Binding of a minibinder to the transcriptional regulator WhiB

WhiB is a small transcriptional regulator from Actinomycetota.

Target sequence, possibly a single domain: MMWRQQAACRDSDTNIFFPDSDAQAGPALAICAECPVRDACLEFALTTNQPDGIWGGATETQRRRLRRRRRQAA

Starting minibinder, 83 residues: PLSKEEKENLELRKYLLEMAEKYLKELKKFSSKKAKRAVKVLKVLIKNIKKEPDVLENEHGHLMNLAKAEKVLKKAEKEAAAQ

Predicted structure:
């Protein structure tokens, strides 16, 4: 899965996607909302248990909820 | 002998491990919140790439994490040198 060439965040400062708090996540969320590979980015973060960062428009807290829901739906 | 894709996987895995362990060792010298966050990310990266059968599939995500760790490290080193 070679999603890197199409990621909207490719041209942005990497630091934007590692905010100090969820309150500061807005710029990253806005970029991810327009990203054509948002779902692939989120899937990467869910399957690799990323502990930090905004991936596919989701904070770490949101990803913990999503992983729990996937386990319950299996 | 290994296929082209198998060779690329081995080389990327080797690179990711070398850089992640390098940055991890250096970042542990700093106690800032950003350095501790980067250490946590690098530990997860190392764990994941050791067990992934194909690191090429997620190359972008792995490189993003390394790029962030490098930026945190270079900033910490610059600040320490300016003291």
């Amino acid at each position: 899965m070679m999603w890197r060439q199409q990621a909207a965040c490719r041209d942005s400062d990497t630091n934007i996607f590692f905010p100090d708090s969820d309150a500061q996540a807005g710029p990253a969320l806005a970029i991810c909302a327009e990203c054509p590979v948002r779902d692939a980015c989120l899937e990467f973060a869910l399957t690799t248990n990323q502990p930090d960062g905004i991936w596919g428009g989701a904070t770490e807290t949101q990803r913990r909820r999503l992983r729990r829901r996937r386990r319950q739906a299996a | 002998p290994l296929s082209k894709e198998e060779k690329e996987n081995l080389e990327l895995r080797k690179y990711l491990l070398e850089m992640a362990e390098k940055y991890l060792k250096e970042l542990k010298k700093f106690s800032s919140k950003k350095a501790k966050r980067a250490v946590k990310v690098l530990k997860v990266l190392i764990k994941n790439i050791k067990k992934e059968p194909d690191v090429l599939e997620n190359e972008h995500g792995h490189l993003m994490n390394l790029a962030k760790a490098e930026k945190v490290l270079k900033k910490a080193e610059k600040e320490a040198a300016a003291q």

The site combines nonpolar target residues (W3, F17, F18, F44, P51, W55) with polar and charged ones (R4, D13, T14, N15, D20, T48, Q50, D52). The binder meets it with its second and third helices. Every structure and binding effect described here is computed, not measured. Mutations are always in the binder, and each mutant is compared with the baseline, the best design up to that point.

Mutant 1. E52Y changes a loop residue that grazes target T48, and L56E a helix 3 residue that grazes target M1. The mutant is predicted to behave as a compromised binder and is dropped. It has no reliable bound model, so contacts cannot explain the loss.

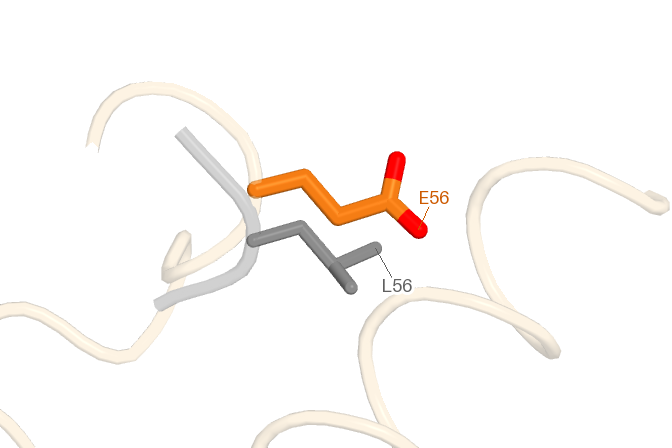
L56E, with no target residue near enough to draw; close-ups show old side chains gray, new ones orange and target residues blue. Here and below, any dashes link polar atoms that lie close in one sampled model; the text follows the consensus of the predictions, so the two can differ.

Mutant 2. K33R and V44F in helix 2 accompany E57L and N65Y in helix 3. Binder K33 has no steady partner, V44 rests on target P51, E57 skims target M1 and W3, and N65 hydrogen-bonds to target Q50 while lying against W55. The interface is predicted to bind far worse, and no dependable pose emerges. Aromatic rings at 44 or 65 may crowd existing contacts.

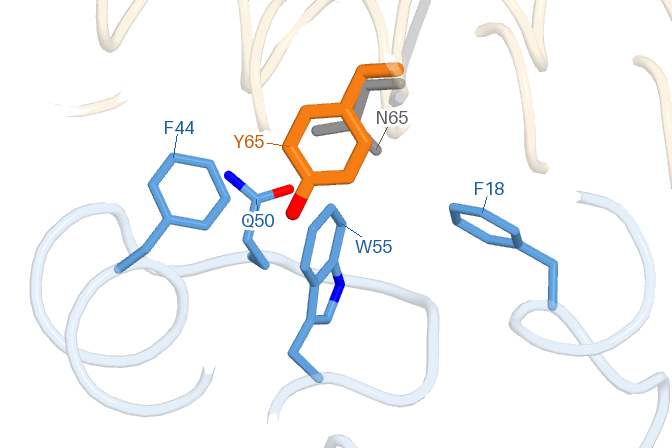
N65Y, overlaid on the baseline pose, with target F18, F44, Q50 and W55.

Mutant 3. V44F and N65L alter those same two contacts, M64V replaces a methionine lying on target F17 and W55, and K71Y a lysine salt-bridged to target D13. With these mutations the complex is expected to be much less stable, and its geometry is uncertain. Giving up two polar interactions while reshaping two nonpolar ones is a plausible cause.

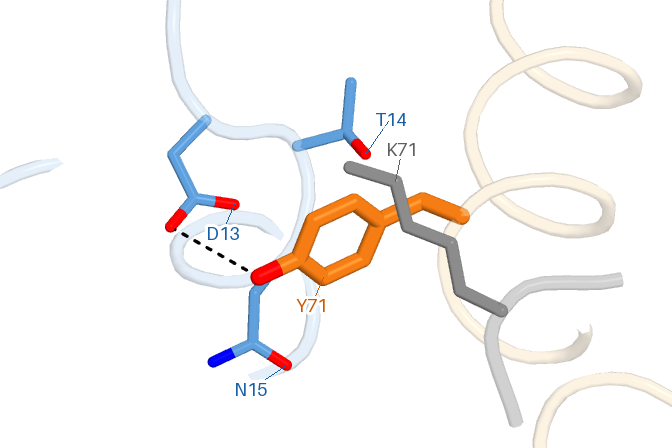
K71Y with target D13, T14 and N15.

Mutant 4. E52Y returns, paired with K68W in helix 3, where the lysine hydrogen-bonds to target N15 and leans on F18. The pair strongly favors predicted binding and becomes the baseline. Binder W68 keeps the hydrogen bond and covers target T14, N15 and F18, whereas Y52 only brushes target T47. Binder N58 and the E57 backbone also gain hydrogen bonds to target W3. The indole, a broad ring with a hydrogen-bond donor, seems suited to this partly polar patch, although its effect is not isolated.

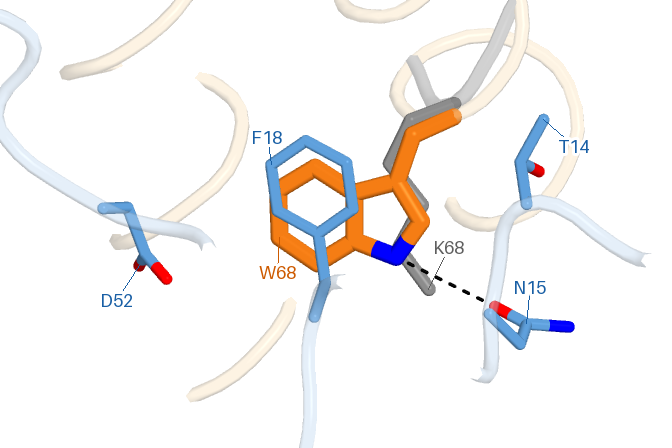
K68W with target T14, N15, F18 and D52.

Mutant 5. E59Y, H60D, N65W and W68V all fall in helix 3. Binder E59 pairs with target R4, H60 lies against target W3, R4, A7, C9 and R10, and N65 and W68 hydrogen-bond to target Q50 and N15 respectively. The mutant is modelled as a severely compromised binder with no trustworthy pose, perhaps because contacts are disturbed all along the helix.

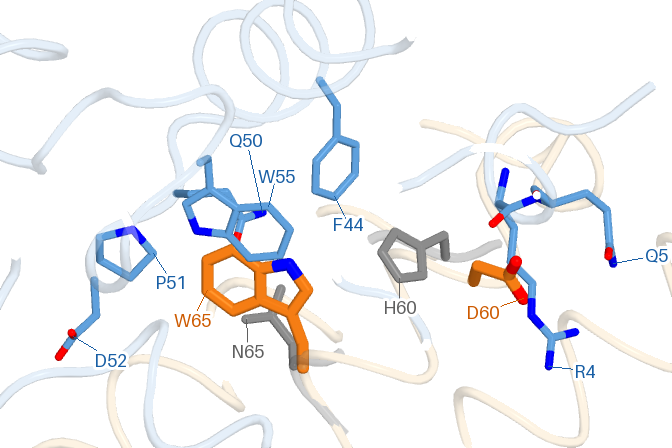
H60D and N65W, overlaid on the baseline pose, with target residues including R4, Q50 and W55.

Mutant 6. N48H, N58Y, N65A and W68F replace side chains that hydrogen-bond to the target at the T48 backbone, W3, Q50 and N15 respectively. The computed interface binds far worse. Binder H48 touches target T47 and T48, Y58 meets target E43 and F44, A65 scarcely reaches target W55, and F68 keeps only target F18. The new packing apparently cannot repay the lost hydrogen bonds.

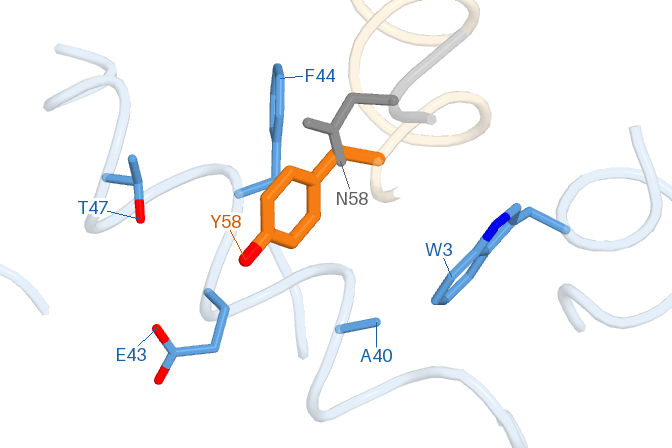
N58Y with target W3, E43, F44 and T47.

Mutant 7. L56E, E57Q, N58H and A67D modify helix 3. Binder L56 rests on target M2, N58 and the E57 backbone hydrogen-bond to target W3, and A67 just reaches target T14. The complex is predicted to be more stable, and all four mutations join the baseline. Binder D67 hydrogen-bonds to target T14 and H58 lies on target F44, while E56 and Q57 make only glancing contact. Binder L63 and M64 gain contact with target R4 and C9 respectively. These gains may outweigh the lost hydrogen bonds.

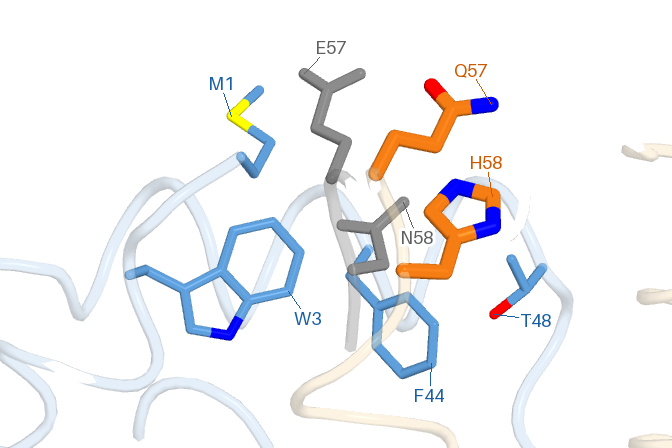
N58H and E57Q with target M1, W3, F44 and T48.

Mutant 8. K34N, Y52F, L63F and N65D replace, in order, a salt bridge to target D20, a light touch on target T47 and T48, packing against target R4 and a hydrogen bond to target Q50. The set disfavors predicted binding. Binder F52 settles on target T47, but N34 loses the salt bridge, F63 disengages and D65 retains only target W55. The missing polar pairs probably matter, as may the more negative charge facing an acidic patch.

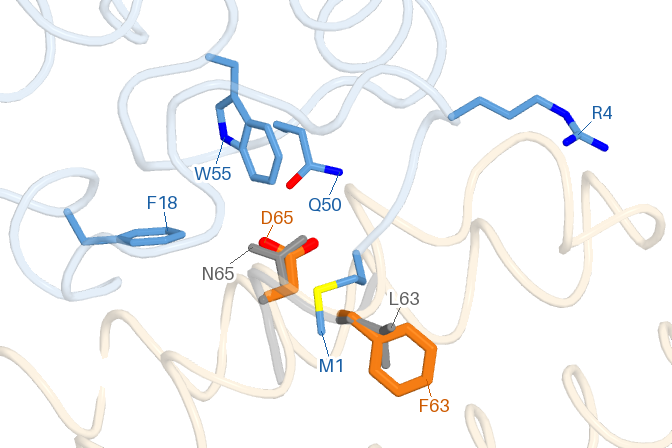
N65D and L63F with target R4, F18, Q50 and W55.

Mutant 9. V41Y enlarges a helix 2 residue that skims target P51 and D52, and H60Q removes a ring from target W3, R4 and A7. The mutant is predicted to be a badly compromised binder. Yet Y41 contacts target F18, P51 and D52 and hydrogen-bonds to D52 and G53. Binder Q60 loses target A7, K34 its salt bridge and M64 its contact with target T14. The tyrosine may make its contacts at the expense of the overall fit.

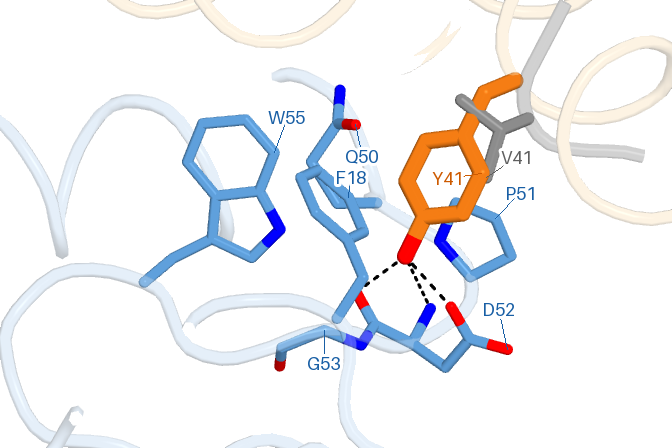
V41Y with target F18, P51, D52 and G53.

Mutant 10. V44S and H58N change residues resting on target P51 and F44 respectively. Y52W enlarges a residue near target T47 and T48, and G61N one near target W3, F44 and W55. The modelled interface binds about the same, so the baseline stands. Binder S44 and N58 keep those partners, W52 engages both threonines, and N61 meets target F44 and W55. The contacts do not show why the extra packing brings no gain.

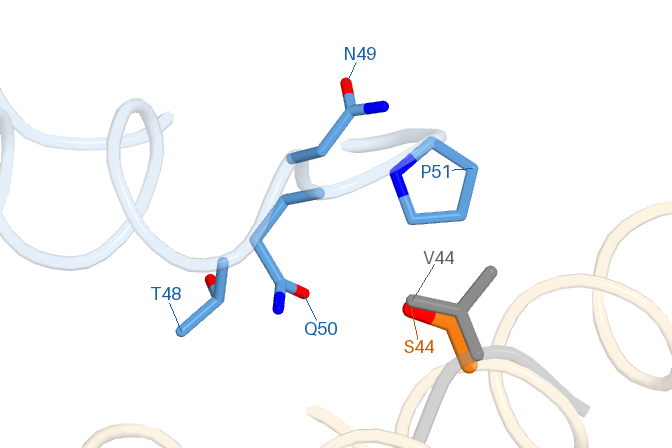
V44S with target T48, N49, Q50 and P51.

Mutant 11. V55T alters a residue with no steady target contact, and M64H one nestled among target C9, T14, F17 and W55. The complex is expected to be about as stable as before, and the pair is not kept. Binder T55 stays clear of the target, while H64 trades target C9 for F18, suggesting that a ring can fill this space comparably.

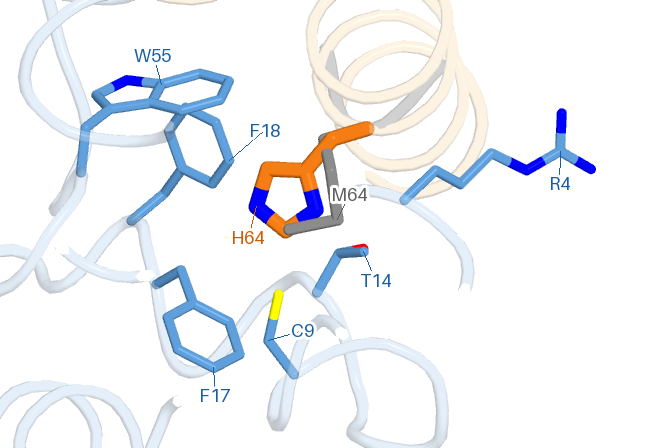
M64H with target C9, T14, F17, F18 and W55.

Mutant 12. H58N changes the residue on target F44, and G61A adds a methyl group where glycine hardly reaches target W3, F44 and W55. Applied to the baseline, the pair is computed to be binding-neutral and is not adopted. Binder N58 hydrogen-bonds to target W3 and A61 touches all three aromatics, but M64 loses target W55, so gains and losses may cancel.

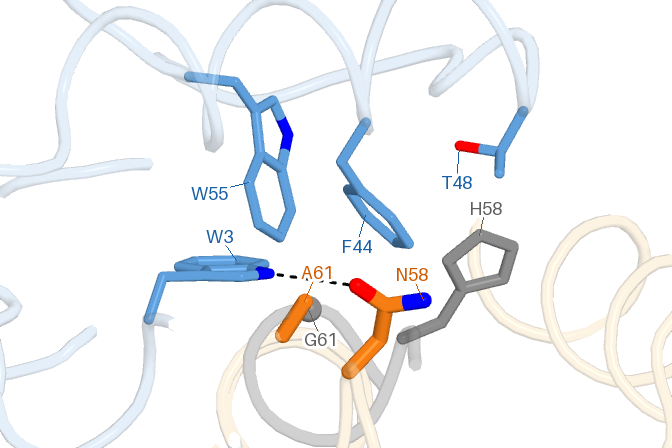
G61A and H58N with target W3, F44, T48 and W55.

Mutant 13. R13K, away from the interface in helix 1, accompanies H58N, D67A and K71M, whose original side chains meet target F44, T14 and D13 respectively. The prediction is a compromised binder. Binder N58 still touches target F44, but A67 has no partner and M71 lies on target T14 and N15. Nonpolar contact seems a poor substitute for the hydrogen bond and salt bridge removed here.

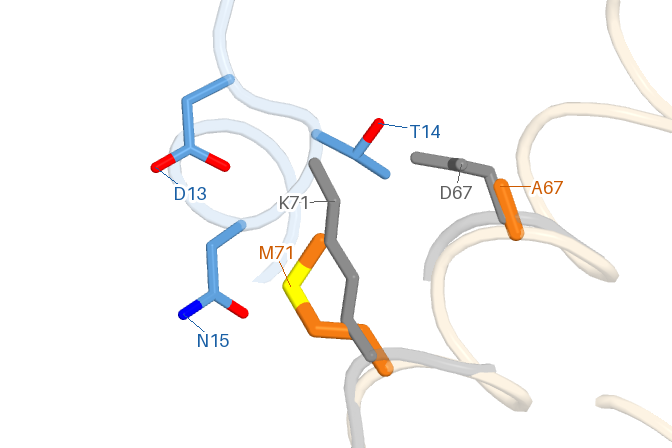
K71M and D67A with target D13, T14 and N15.

Mutant 14. E11A, off the interface in helix 1, comes with V44T, H58Y and L63M, at positions touching target P51, F44 and R4 respectively. The interface is predicted to bind much as before, leaving the baseline unchanged. Binder T44 keeps target P51, Y58 spans target F44 and T48, and M63 loosens from target R4. These positions appear tolerant.

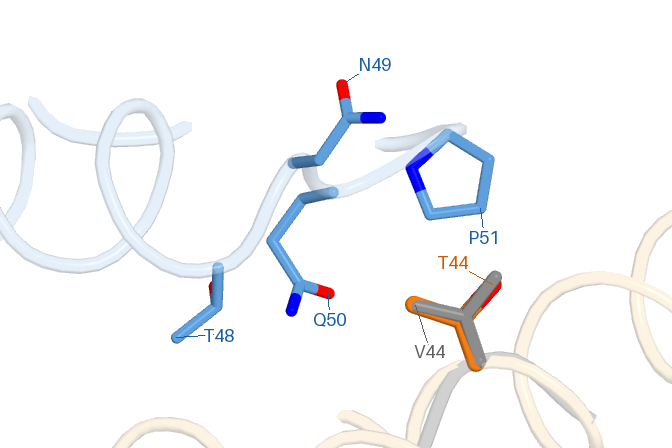
V44T with target T48, N49, Q50 and P51.

Mutant 15. Y52F removes a hydroxyl near target T47 and T48, and H60Y enlarges the ring on target W3, R4 and A7. The computed complex is about equally stable, and neither mutation is retained. Binder F52 contacts both threonines, while Y60 adds target C9 and a hydrogen bond to the target R10 backbone. Binder M64 loses target C9 and F17, possibly offsetting this.

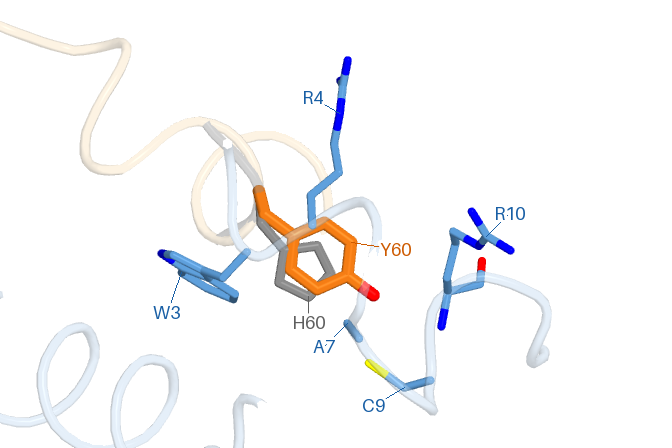
H60Y with target W3, R4, A7, C9 and R10.

Mutant 16. L63S shortens the residue against target R4, and W68M replaces the indole over target T14, N15 and F18. The pair disfavors modelled binding. Binder S63 disengages, and M68 holds only target F18. Since several neutral mutants also lose the contact at 63, the missing indole and its hydrogen bond are the likelier cause.

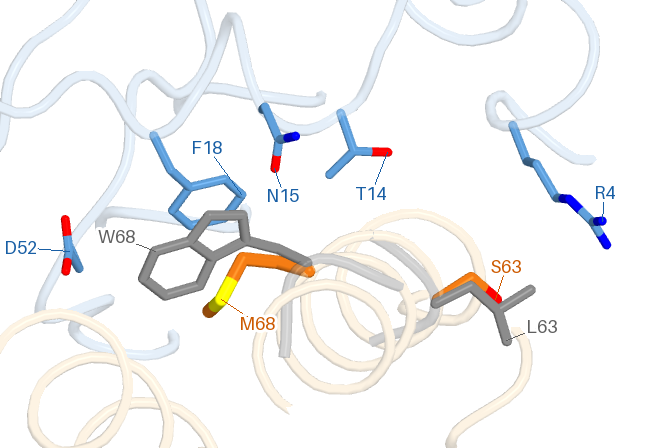
W68M and L63S with target R4, T14, N15 and F18.

Mutant 17. R37L comes with N48E, E56K and K71R. In helix 2, binder R37 forms salt bridges with target D20 and D52 and hydrogen-bonds to the F18 and P19 backbone. The other three residues meet target T48, M1 and D13 respectively. The mutant is predicted to be a severely compromised binder. Its L37 merely grazes target D52 and E48 loses a backbone hydrogen bond, while K56 stays peripheral and R71 preserves the salt bridge. Loss of the R37 network probably contributes.

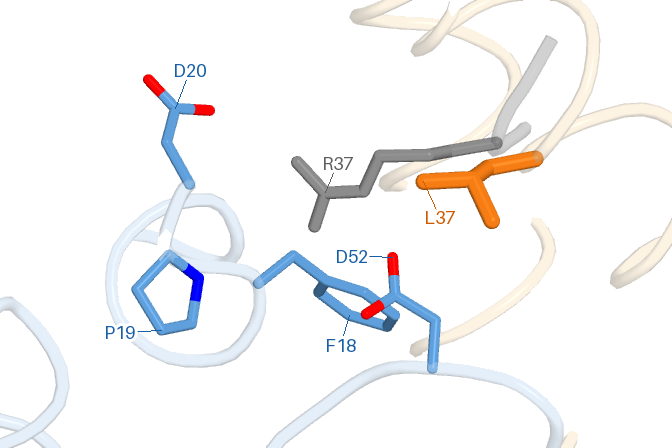
R37L with target F18, P19, D20 and D52.

Mutant 18. R37H replaces the same arginine, and E56F a residue that brushes target M1. The interface is expected to bind far worse. Binder H37 manages only a hydrogen bond to target D52, and F56 has no steady partner. Like leucine, histidine presumably lacks the reach and charge to engage both aspartates.

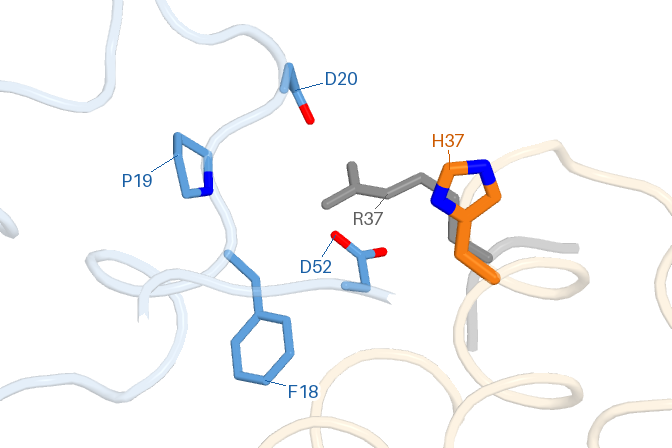
R37H with target F18, P19, D20 and D52.

The best design is mutant 7, which carries E52Y, L56E, E57Q, N58H, A67D and K68W. Its interface is modelled with confidence, and it is predicted to bind far better than the starting design.

Final sequence: PLSKEEKENLELRKYLLEMAEKYLKELKKFSSKKAKRAVKVLKVLIKNIKKYPDVEQHEHGHLMNLDWAEKVLKKAEKEAAAQ

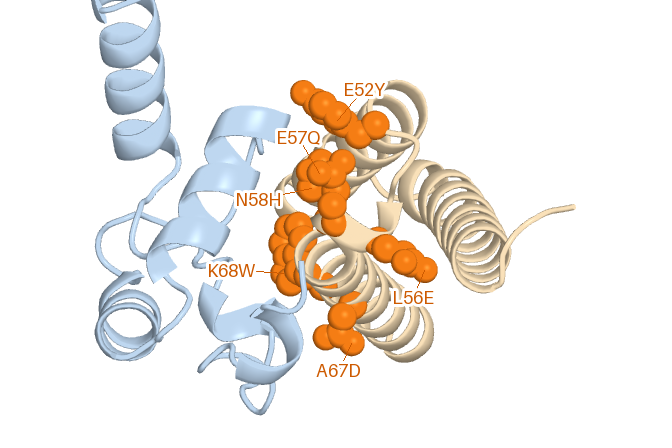
The final complex, with the target pale blue, the binder pale orange and side chains that differ from the start as orange spheres.

Because mutations always come in groups, the role of each position is an inference. On helix 2, the predictions favor arginine at 37 between target D20 and D52, supported by lysine at 34, with asparagine at 48 for the target T48 backbone and a small side chain at 44 against target P51.

On helix 3, they favor tryptophan at 68 over target T14, N15 and F18, and asparagine at 65 for target Q50. Every mutant that replaces either is predicted to bind worse. Aspartate at 67 and lysine at 71 suit target T14 and D13, while histidine or tyrosine at 60 and methionine or histidine at 64 supply packing.

Binder positions 52, 58, 61 and 63 accept some variety. The predictions discourage bulky aromatics at 41 and 44, and above all the exchange of the main hydrogen bonds and salt bridges for nonpolar contact alone.